Nanobody substitutions against a Peptidase M15C domain-containing protein

The target is a Peptidase M15C domain-containing protein: MVGDVIGIFEDLYSVRFPVEKMRTVDHYPRAADELSMEDNNTSAFNCRPLPSGSWSLHAYGRAVDINPLVNPYISATGDLQPVTARAYLDRTRTDQGMIRDGDVVVRTFAARGWRWGGHWRDPIDYQHFERR

The starting nanobody, numbered sequentially along its chain, is: QVQLVESGGGLVQAGGSLRLSCAASGRTSSIVEMGWFRQAPGKERDIVAAILVLTGRAYYADSVKGRFTISRDNAKNTVYLQMNSLKPEDTAVYYCNADSVNDRTGLYEASWGQGTQVTVSS

A model of the two together, with the target as the first chain:
């Protein structure tokens, strides 16, 4: 898992994909996910449990969230995270670090068996990649 | 500007093989990925396979995994698609593609070849 993630970021570097920042969750007060997402912080590991009490794929090194401000999460009920990402619901924007269907970054992850949350329906998670 | 020239298409019976080639010329230093897409009549152009220029990492659409192999000749700026165990549903126009980084904008720009017809008869 760790070697997989390292290889993915090497491939992202090779295609010149911009990752704005990668700070540990401890950088943010009380390890708040919303503050990390508002700061466009890329994350590959997070030891915090889900609201359901179970561990996320992030805790097992099987999930990565890339540039979450410019690649927001939209719940099945339409809730936006981070709430400051409203402008980035427009996926035709050309801001650096946005992930779109058909982009080289999606194929970079897919080559290693990782799936993109932007292909989901209810919820849609543009920042999220996971490997089963 | 990147120019892409495909070759190797044709007519083949089901179960047969073809090898496509695509030579890149022009401003090739900005290319970060090369690959193949295909389009059957009345359908969208779909990714088939792609290869990262610097790392050599390959991606394959699920429909072609285990049957198709993409490779690149580093010295010749040429990408190949070896297509084995061909099926009638592989019939399409195959397009070579290159993704480049635009130095001024930092955005990806696609270049396309003219396409080469692959026809698989049953």
């Amino acid at each position: 898992m760790v070697g997989d993630v390292i290889g993915i970021f090497e491939d992202l570097y090779s295609v010149r994909f911009p990752v704005e920042k990668m700070r540990t969750v401890d950088h943010y007060p009380r390890a708040a996910d919303e503050l990390s997402m508002e700061d466009n912080n890329t994350s590959a590991f997070n030891c915090r449990p889900l609201p359901s009490g179970s561990w996320s794929l992030h805790a097992y090194g099987r999930a990565v969230d890339i540039n979450p401000l410019v690649n927001p999460y939209i719940s099945a009920t339409g809730d936006l995270q981070p709430v400051t990402a409203r402008a980035y619901l427009d996926r035709t924007r050309t801001d650096q670090g946005m992930i779109r269907d058909g982009d080289v970054v999606v194929r970079t992850f897919a080559a290693r068996g990782w799936r993109w949350g932007g292909h989901w329906r209810d919820p849609i998670d543009y920042q999220h990649f996971e490997r089963r | 500007q990147v120019q892409l020239v495909e070759s190797g298409g044709g007519l083949v019976q089901a179960g047969g093989s073809l090898r496509l080639s695509c030579a890149a010329s022009g401003r090739t230093s900005s290319i970060v990925e090369m690959g193949w897409f295909r389009q059957a009549p009345g359908k969208e152009r779909d990714i088939v396979a792609a290869i990262l220029v610097l790392t050599g990492r390959a991606y394959y659409a699920d429909s072609v995994k285990g049957r198709f192999t993409i490779s690149r000749d580093n010295a010749k700026n040429t990408v190949y698609l070896q297509m084995n165990s061909l099926k009638p549903e592989d019939t399409a126009v195959y397009y070579c593609n290159a993704d480049s980084v635009n130095d001024r904008t930092g955005l990806y720009e696609a270049s396309w070849g003219q396409g080469t017809q692959v026809t698989v008869s049953s």

Every structure and outcome here is computed, and none comes from a binding measurement.

1. Seemingly, the Y59F+Y108I variant's predicted affinity is far below the starting design's. Originally, binder Y59 in CDR2 lies against target R107, A110 and A111, while Y108 in CDR3 touches target V104 and hydrogen-bonds to the backbone of V15 and F17. The variant cannot be placed reliably, so neither substitution can be singled out. The starting design remains the current lead.

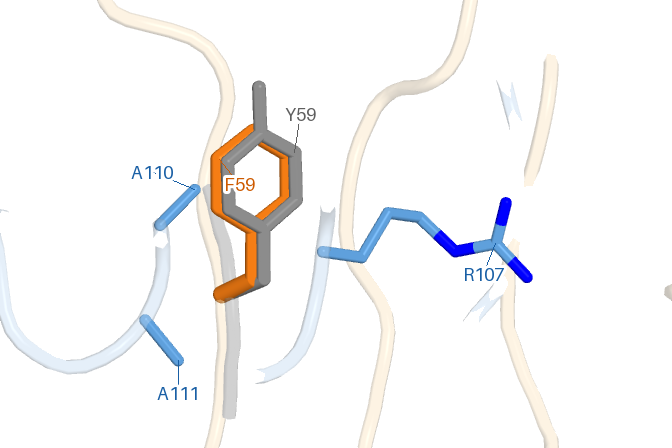
Y59F is shown beside target R107, A110 and A111, with the old side chain gray, the new one orange and target residues blue. The close-ups each come from a single predicted structure, whose polar contacts are dashed; a bond that most other predictions lack is treated as absent in the text.

2. When D99N+G106L is introduced in CDR3, the modelled complex is tighter. Binder position 99 trades a salt bridge with target R107 for packing against V104. G106 has no persistent contact, whereas leucine reaches target loop residues P18 and Q96. The added packing may outweigh the lost charge pair, though the two contributions are not separated. This variant becomes the current lead.

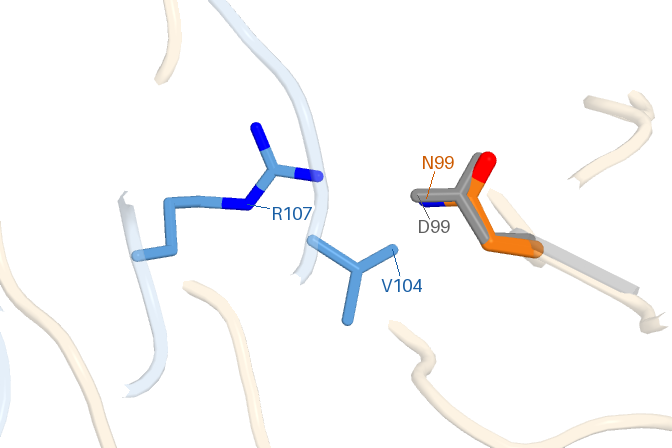
D99N is shown with target V104 and R107.

3. Status of R57Y+Y59F: predicted affinity greatly diminished versus the current lead. Binder R57 in CDR2 forms a salt bridge with target D11 but sits near the positive R112. Tyrosine hydrogen-bonds to R112 and gives up the bridge, while F59 loses target A111. Binder L52 and T55 also lose D11, suggesting that holding this acid matters more than relieving the repulsion.

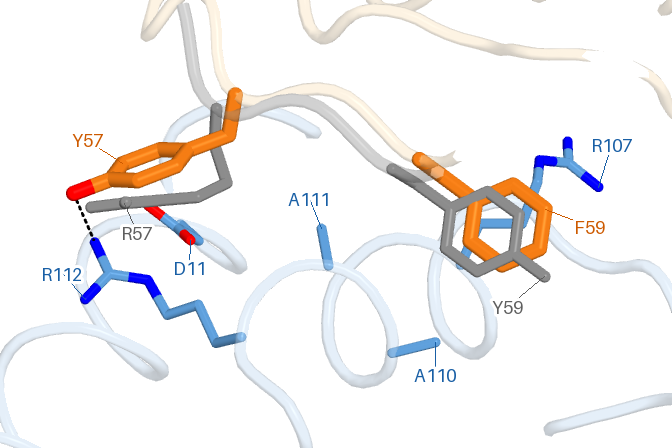
R57Y+Y59F is shown with target D11, R107, A110, A111 and R112.

4. R57Y+N102D seems to hurt predicted binding severely. Binder position 102 has no lasting contact in either form. Y57 rests against target R112 but again loses D11, as does binder T55. The two variants sharing R57Y point to it as the likely cause.

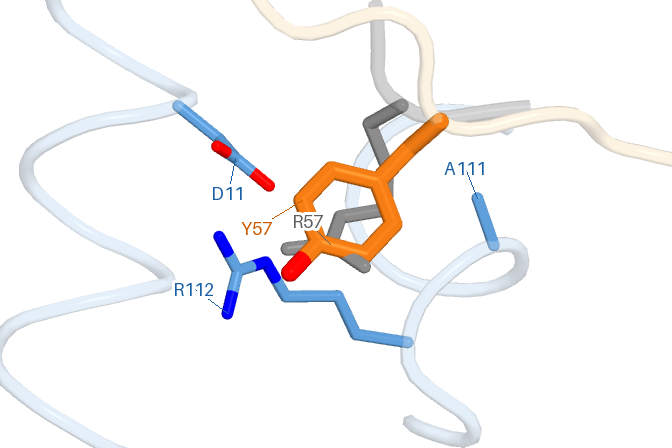
R57Y is shown with target D11, A111 and R112.

5. The Y59K+T105S variant's computed affinity appears much lower than the current lead's. Binder T105 hydrogen-bonds to target Q96 through its backbone, which serine could in principle preserve. Lysine replaces an aromatic ring with a positive charge near target R107, a plausible penalty, but no dependable bound arrangement emerges to confirm it.

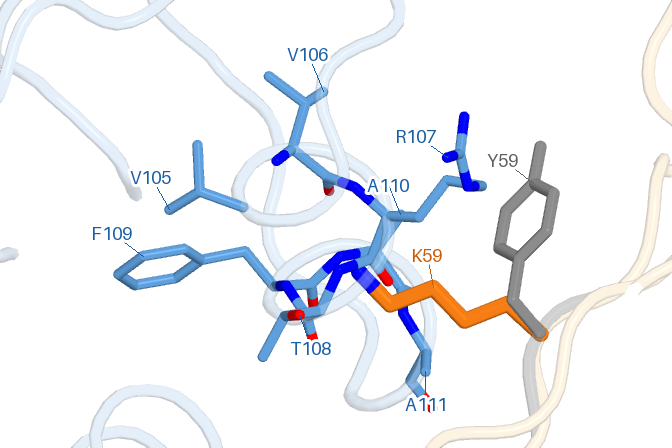
Y59K is overlaid on the earlier design's pose, beside target residues V105 through A111.

6. With T55D+Y59V, the predicted complex is far weaker. Binder T55 hydrogen-bonds to target D11, which aspartate would probably repel, and valine may be too short to cover target R107, A110 and A111. Both ideas rest on the old contacts, since the variant's placement is uncertain.

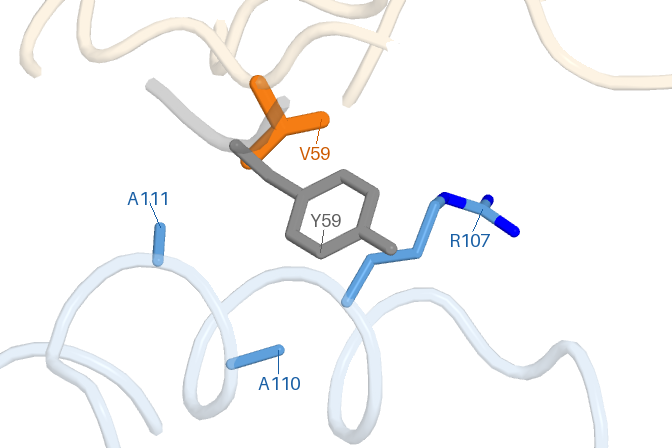
Y59V is shown with target R107, A110 and A111.

7. For V32A+Y108R, expected affinity is sharply diminished versus the current lead. Binder A32 in CDR1 still meets target V15. R108 hydrogen-bonds to the backbone of target V15 and R16, but binder positions 99 and 108 both lose target V104, and L107 loses target T94. Backbone hydrogen bonds apparently do not make up for that packing.

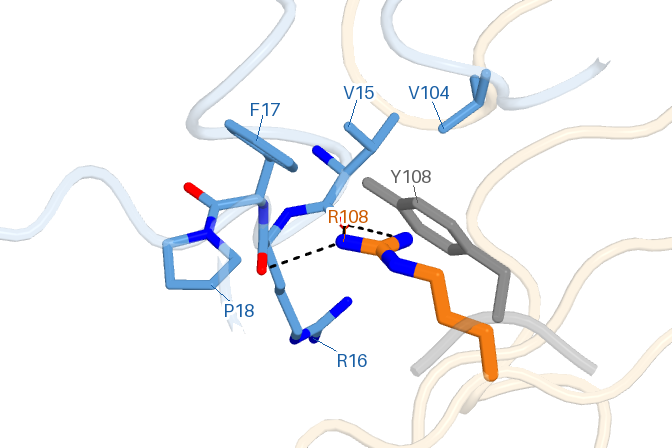
Y108R is shown with target V15, R16, F17, P18 and V104.

8. N99S+V101A seems to hurt modelled binding. Binder N99 sits against target V104, whereas the shorter serine only grazes R107. A101 keeps valine's contact with target R16, and the backbone of binder S29 gains a hydrogen bond to that arginine. Two smaller side chains may bury too little surface despite this gain.

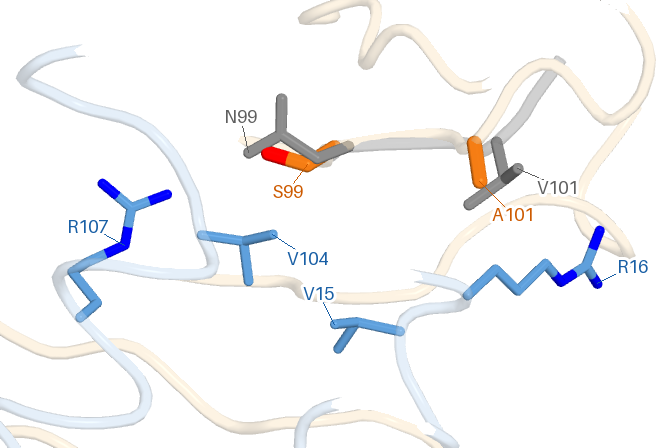
N99S+V101A is shown with target V15, R16, V104 and R107.

9. Seemingly, V32L+V101L has far lower predicted affinity than the current lead. Both leucines keep their target partners, V15 and R16 respectively, and L32 also reaches R16. However, binder D103 loses its salt bridge with R16, and binder T55 and L106 lose packing against D11 and P18. The extra bulk may displace neighbouring contacts.

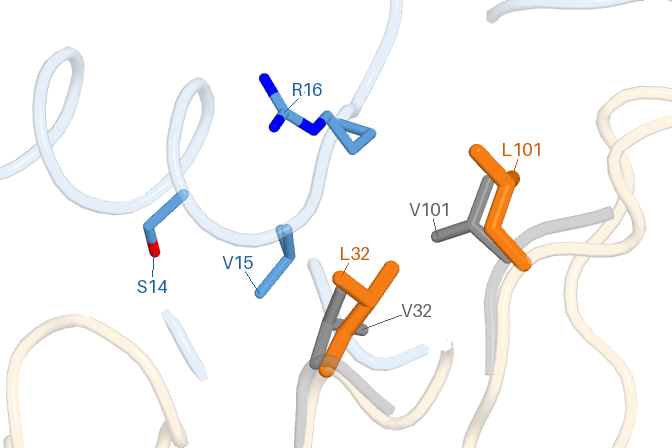
V32L+V101L is shown with target S14, V15 and R16.

10. When L106Q+L107F is introduced, the computed complex is much weaker. Binder L106 lies against target P18 and Q96, but glutamine merely brushes R16 and Q96. F107 keeps target T94 and adds D95. Losing nonpolar contact with the proline is a plausible cause, although the larger ring could also contribute.

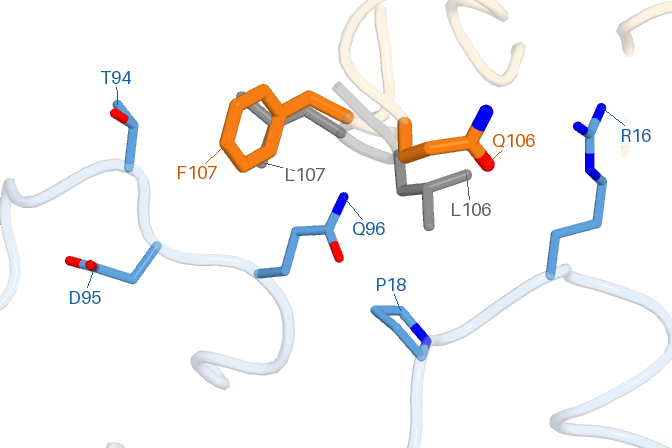
L106Q+L107F is shown with target R16, P18, T94, D95 and Q96.

11. Status of L52Y+D103Y: predicted affinity far below the current lead's. Binder L52 fits against target D11 and V15, where tyrosine may be too large, and replacing binder D103 removes the charge that pairs with target R16. The variant has no trustworthy pose from which to read new contacts.

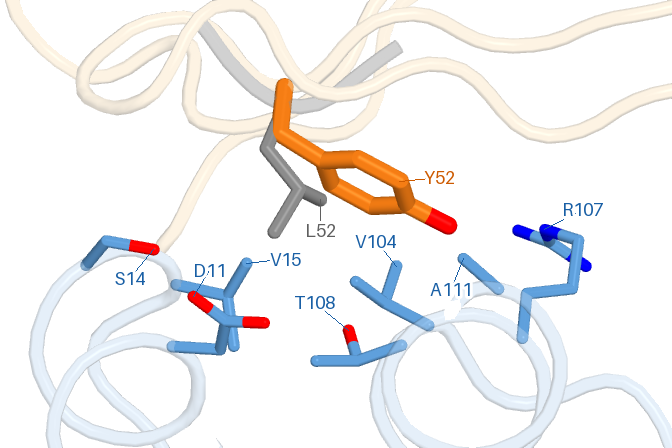
L52Y is shown with target D11, S14, V15, V104, R107, T108 and A111.

12. L54F+Y108L seems to damage predicted binding badly. Binder position 54 still contacts target S14. L108 keeps target V104 but cannot make tyrosine's hydrogen bond to the V15 backbone. Binder D103 also loses its bridge to target R16, and L106 loses target P18, suggesting that CDR3 sits less well.

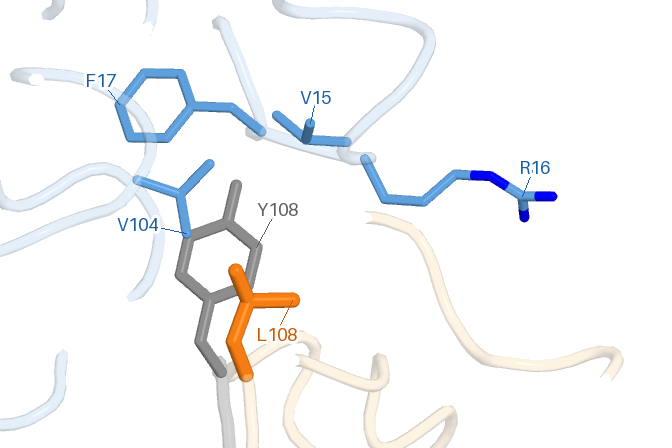
Y108L is shown with target V15, R16, F17 and V104.

13. The V32F+L52N variant's modelled affinity appears far lower than the current lead's. Binder V32 and L52 both touch target V15, with L52 also meeting D11. Enlarging one and making the other polar could spoil this hydrophobic fit, but the new geometry is too uncertain to tell.

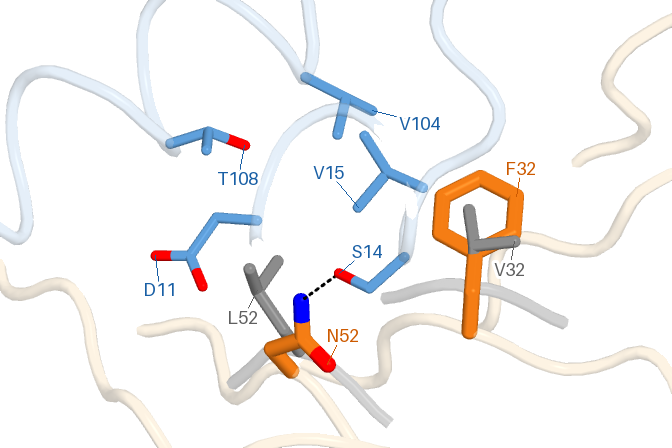
V32F+L52N is shown with target D11, S14, V15, V104 and T108.

14. With Y59Q+N99W, the complex is expected to be much weaker. Glutamine removes the ring lying along target R107, A110 and A111, while tryptophan may crowd the space binder N99 occupies beside target V104. No reliable placement is available to distinguish these explanations.

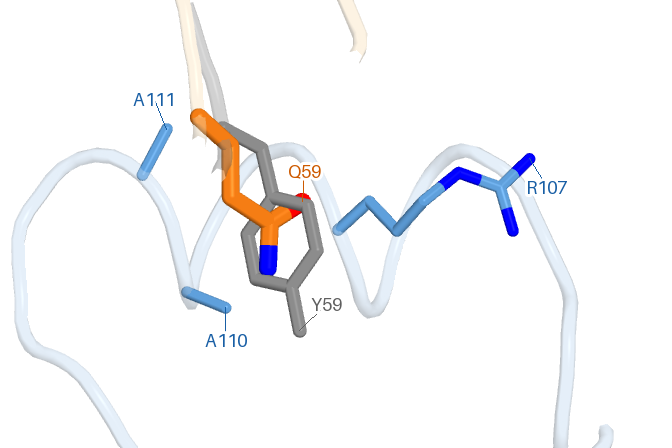
Y59Q is shown with target R107, A110 and A111.

15. For L54G+Y108F, predicted affinity is improved over the current lead. Binder G54 gives up most of leucine's contact with target S14. F108 loses the hydrogen bond to the target V15 backbone but nestles among V15, F17, V104 and V105. Without its hydroxyl, the ring probably fits this hydrophobic patch better, though glycine may contribute too. This variant becomes the current lead.

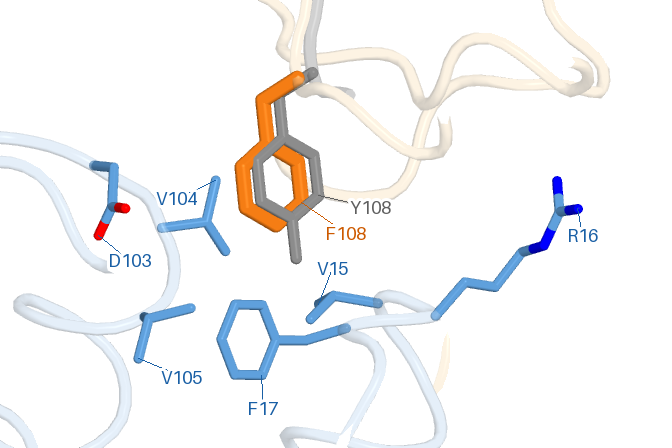
Y108F is shown with target V15, R16, F17, D103, V104 and V105.

16. G54R+F108M seems to hurt computed binding relative to the new lead. Binder R54, like glycine, only skims target S14. M108 retains target V104 but loses V15, F17 and V105, suggesting that a flexible chain fills this patch less well than a broad ring.

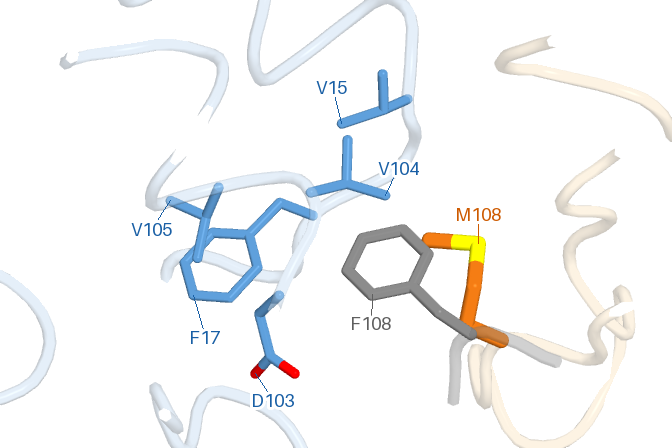
F108M is shown with target V15, F17, D103, V104 and V105.

17. Seemingly, V101E+F108T has much lower predicted affinity than the current lead. Glutamate could in principle pair with target R16, which binder V101 touches, but the model finds no convincing bound arrangement. Threonine is probably too small and polar to replace phenylalanine among target V15, F17, V104 and V105.

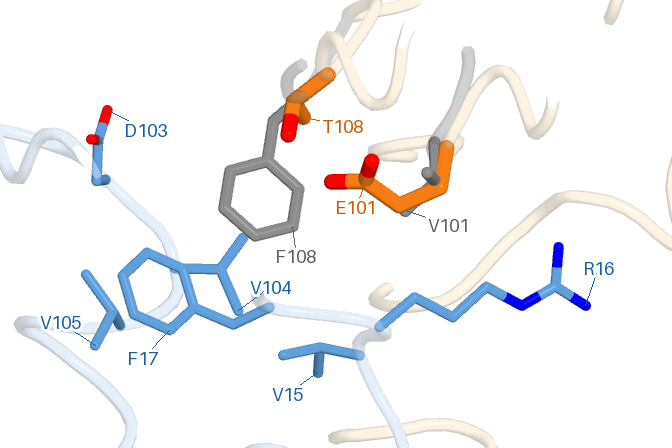
V101E+F108T is shown with target V15, R16, F17, D103, V104 and V105.

The best design overall carries L54G+D99N+G106L+Y108F, has a confidently modelled interface and is predicted to bind far better than the start: QVQLVESGGGLVQAGGSLRLSCAASGRTSSIVEMGWFRQAPGKERDIVAAILVGTGRAYYADSVKGRFTISRDNAKNTVYLQMNSLKPEDTAVYYCNANSVNDRTLLFEASWGQGTQVTVSS

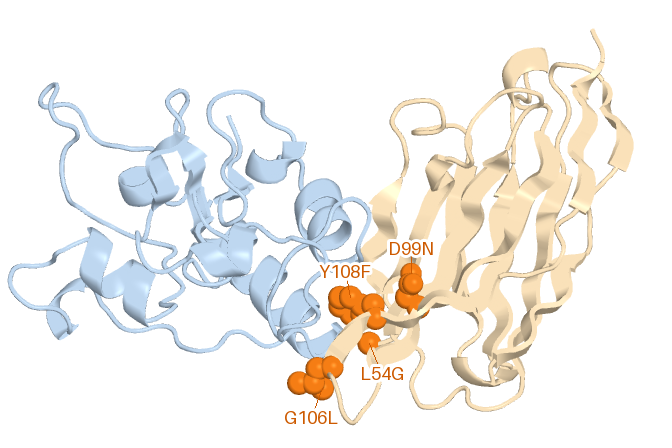
The final complex is shown with the target pale blue, the binder pale orange and side chains that differ from the start as orange spheres.

The predictions favor hydrophobic packing from the binder's CDR3: phenylalanine at 108 against target V15, F17, V104 and V105, and leucine at 106 against target P18 and Q96. These arrive alongside G54 and N99, respectively, so the credit belongs to the pairs. Close contact with target S14 appears dispensable.

Around that core, the predictions favor keeping a hydrogen-bond donor at binder position 55 and a positive charge at 57 for target D11, an acid at binder position 103 for target R16, and tyrosine at 59 along the target helix bearing R107, A110 and A111. Binder V32, L52, V101 and L107 supply aliphatic contacts of moderate size. Binder E33 and I47 also engage target R107, but neither is varied.

The predictions disfavor extra bulk at binder positions 32, 52 and 101, nonaromatic residues at 108, replacements for Y59, and changes that release target D11 or R16. Because every variant changes two positions, these preferences are inferences from paired substitutions.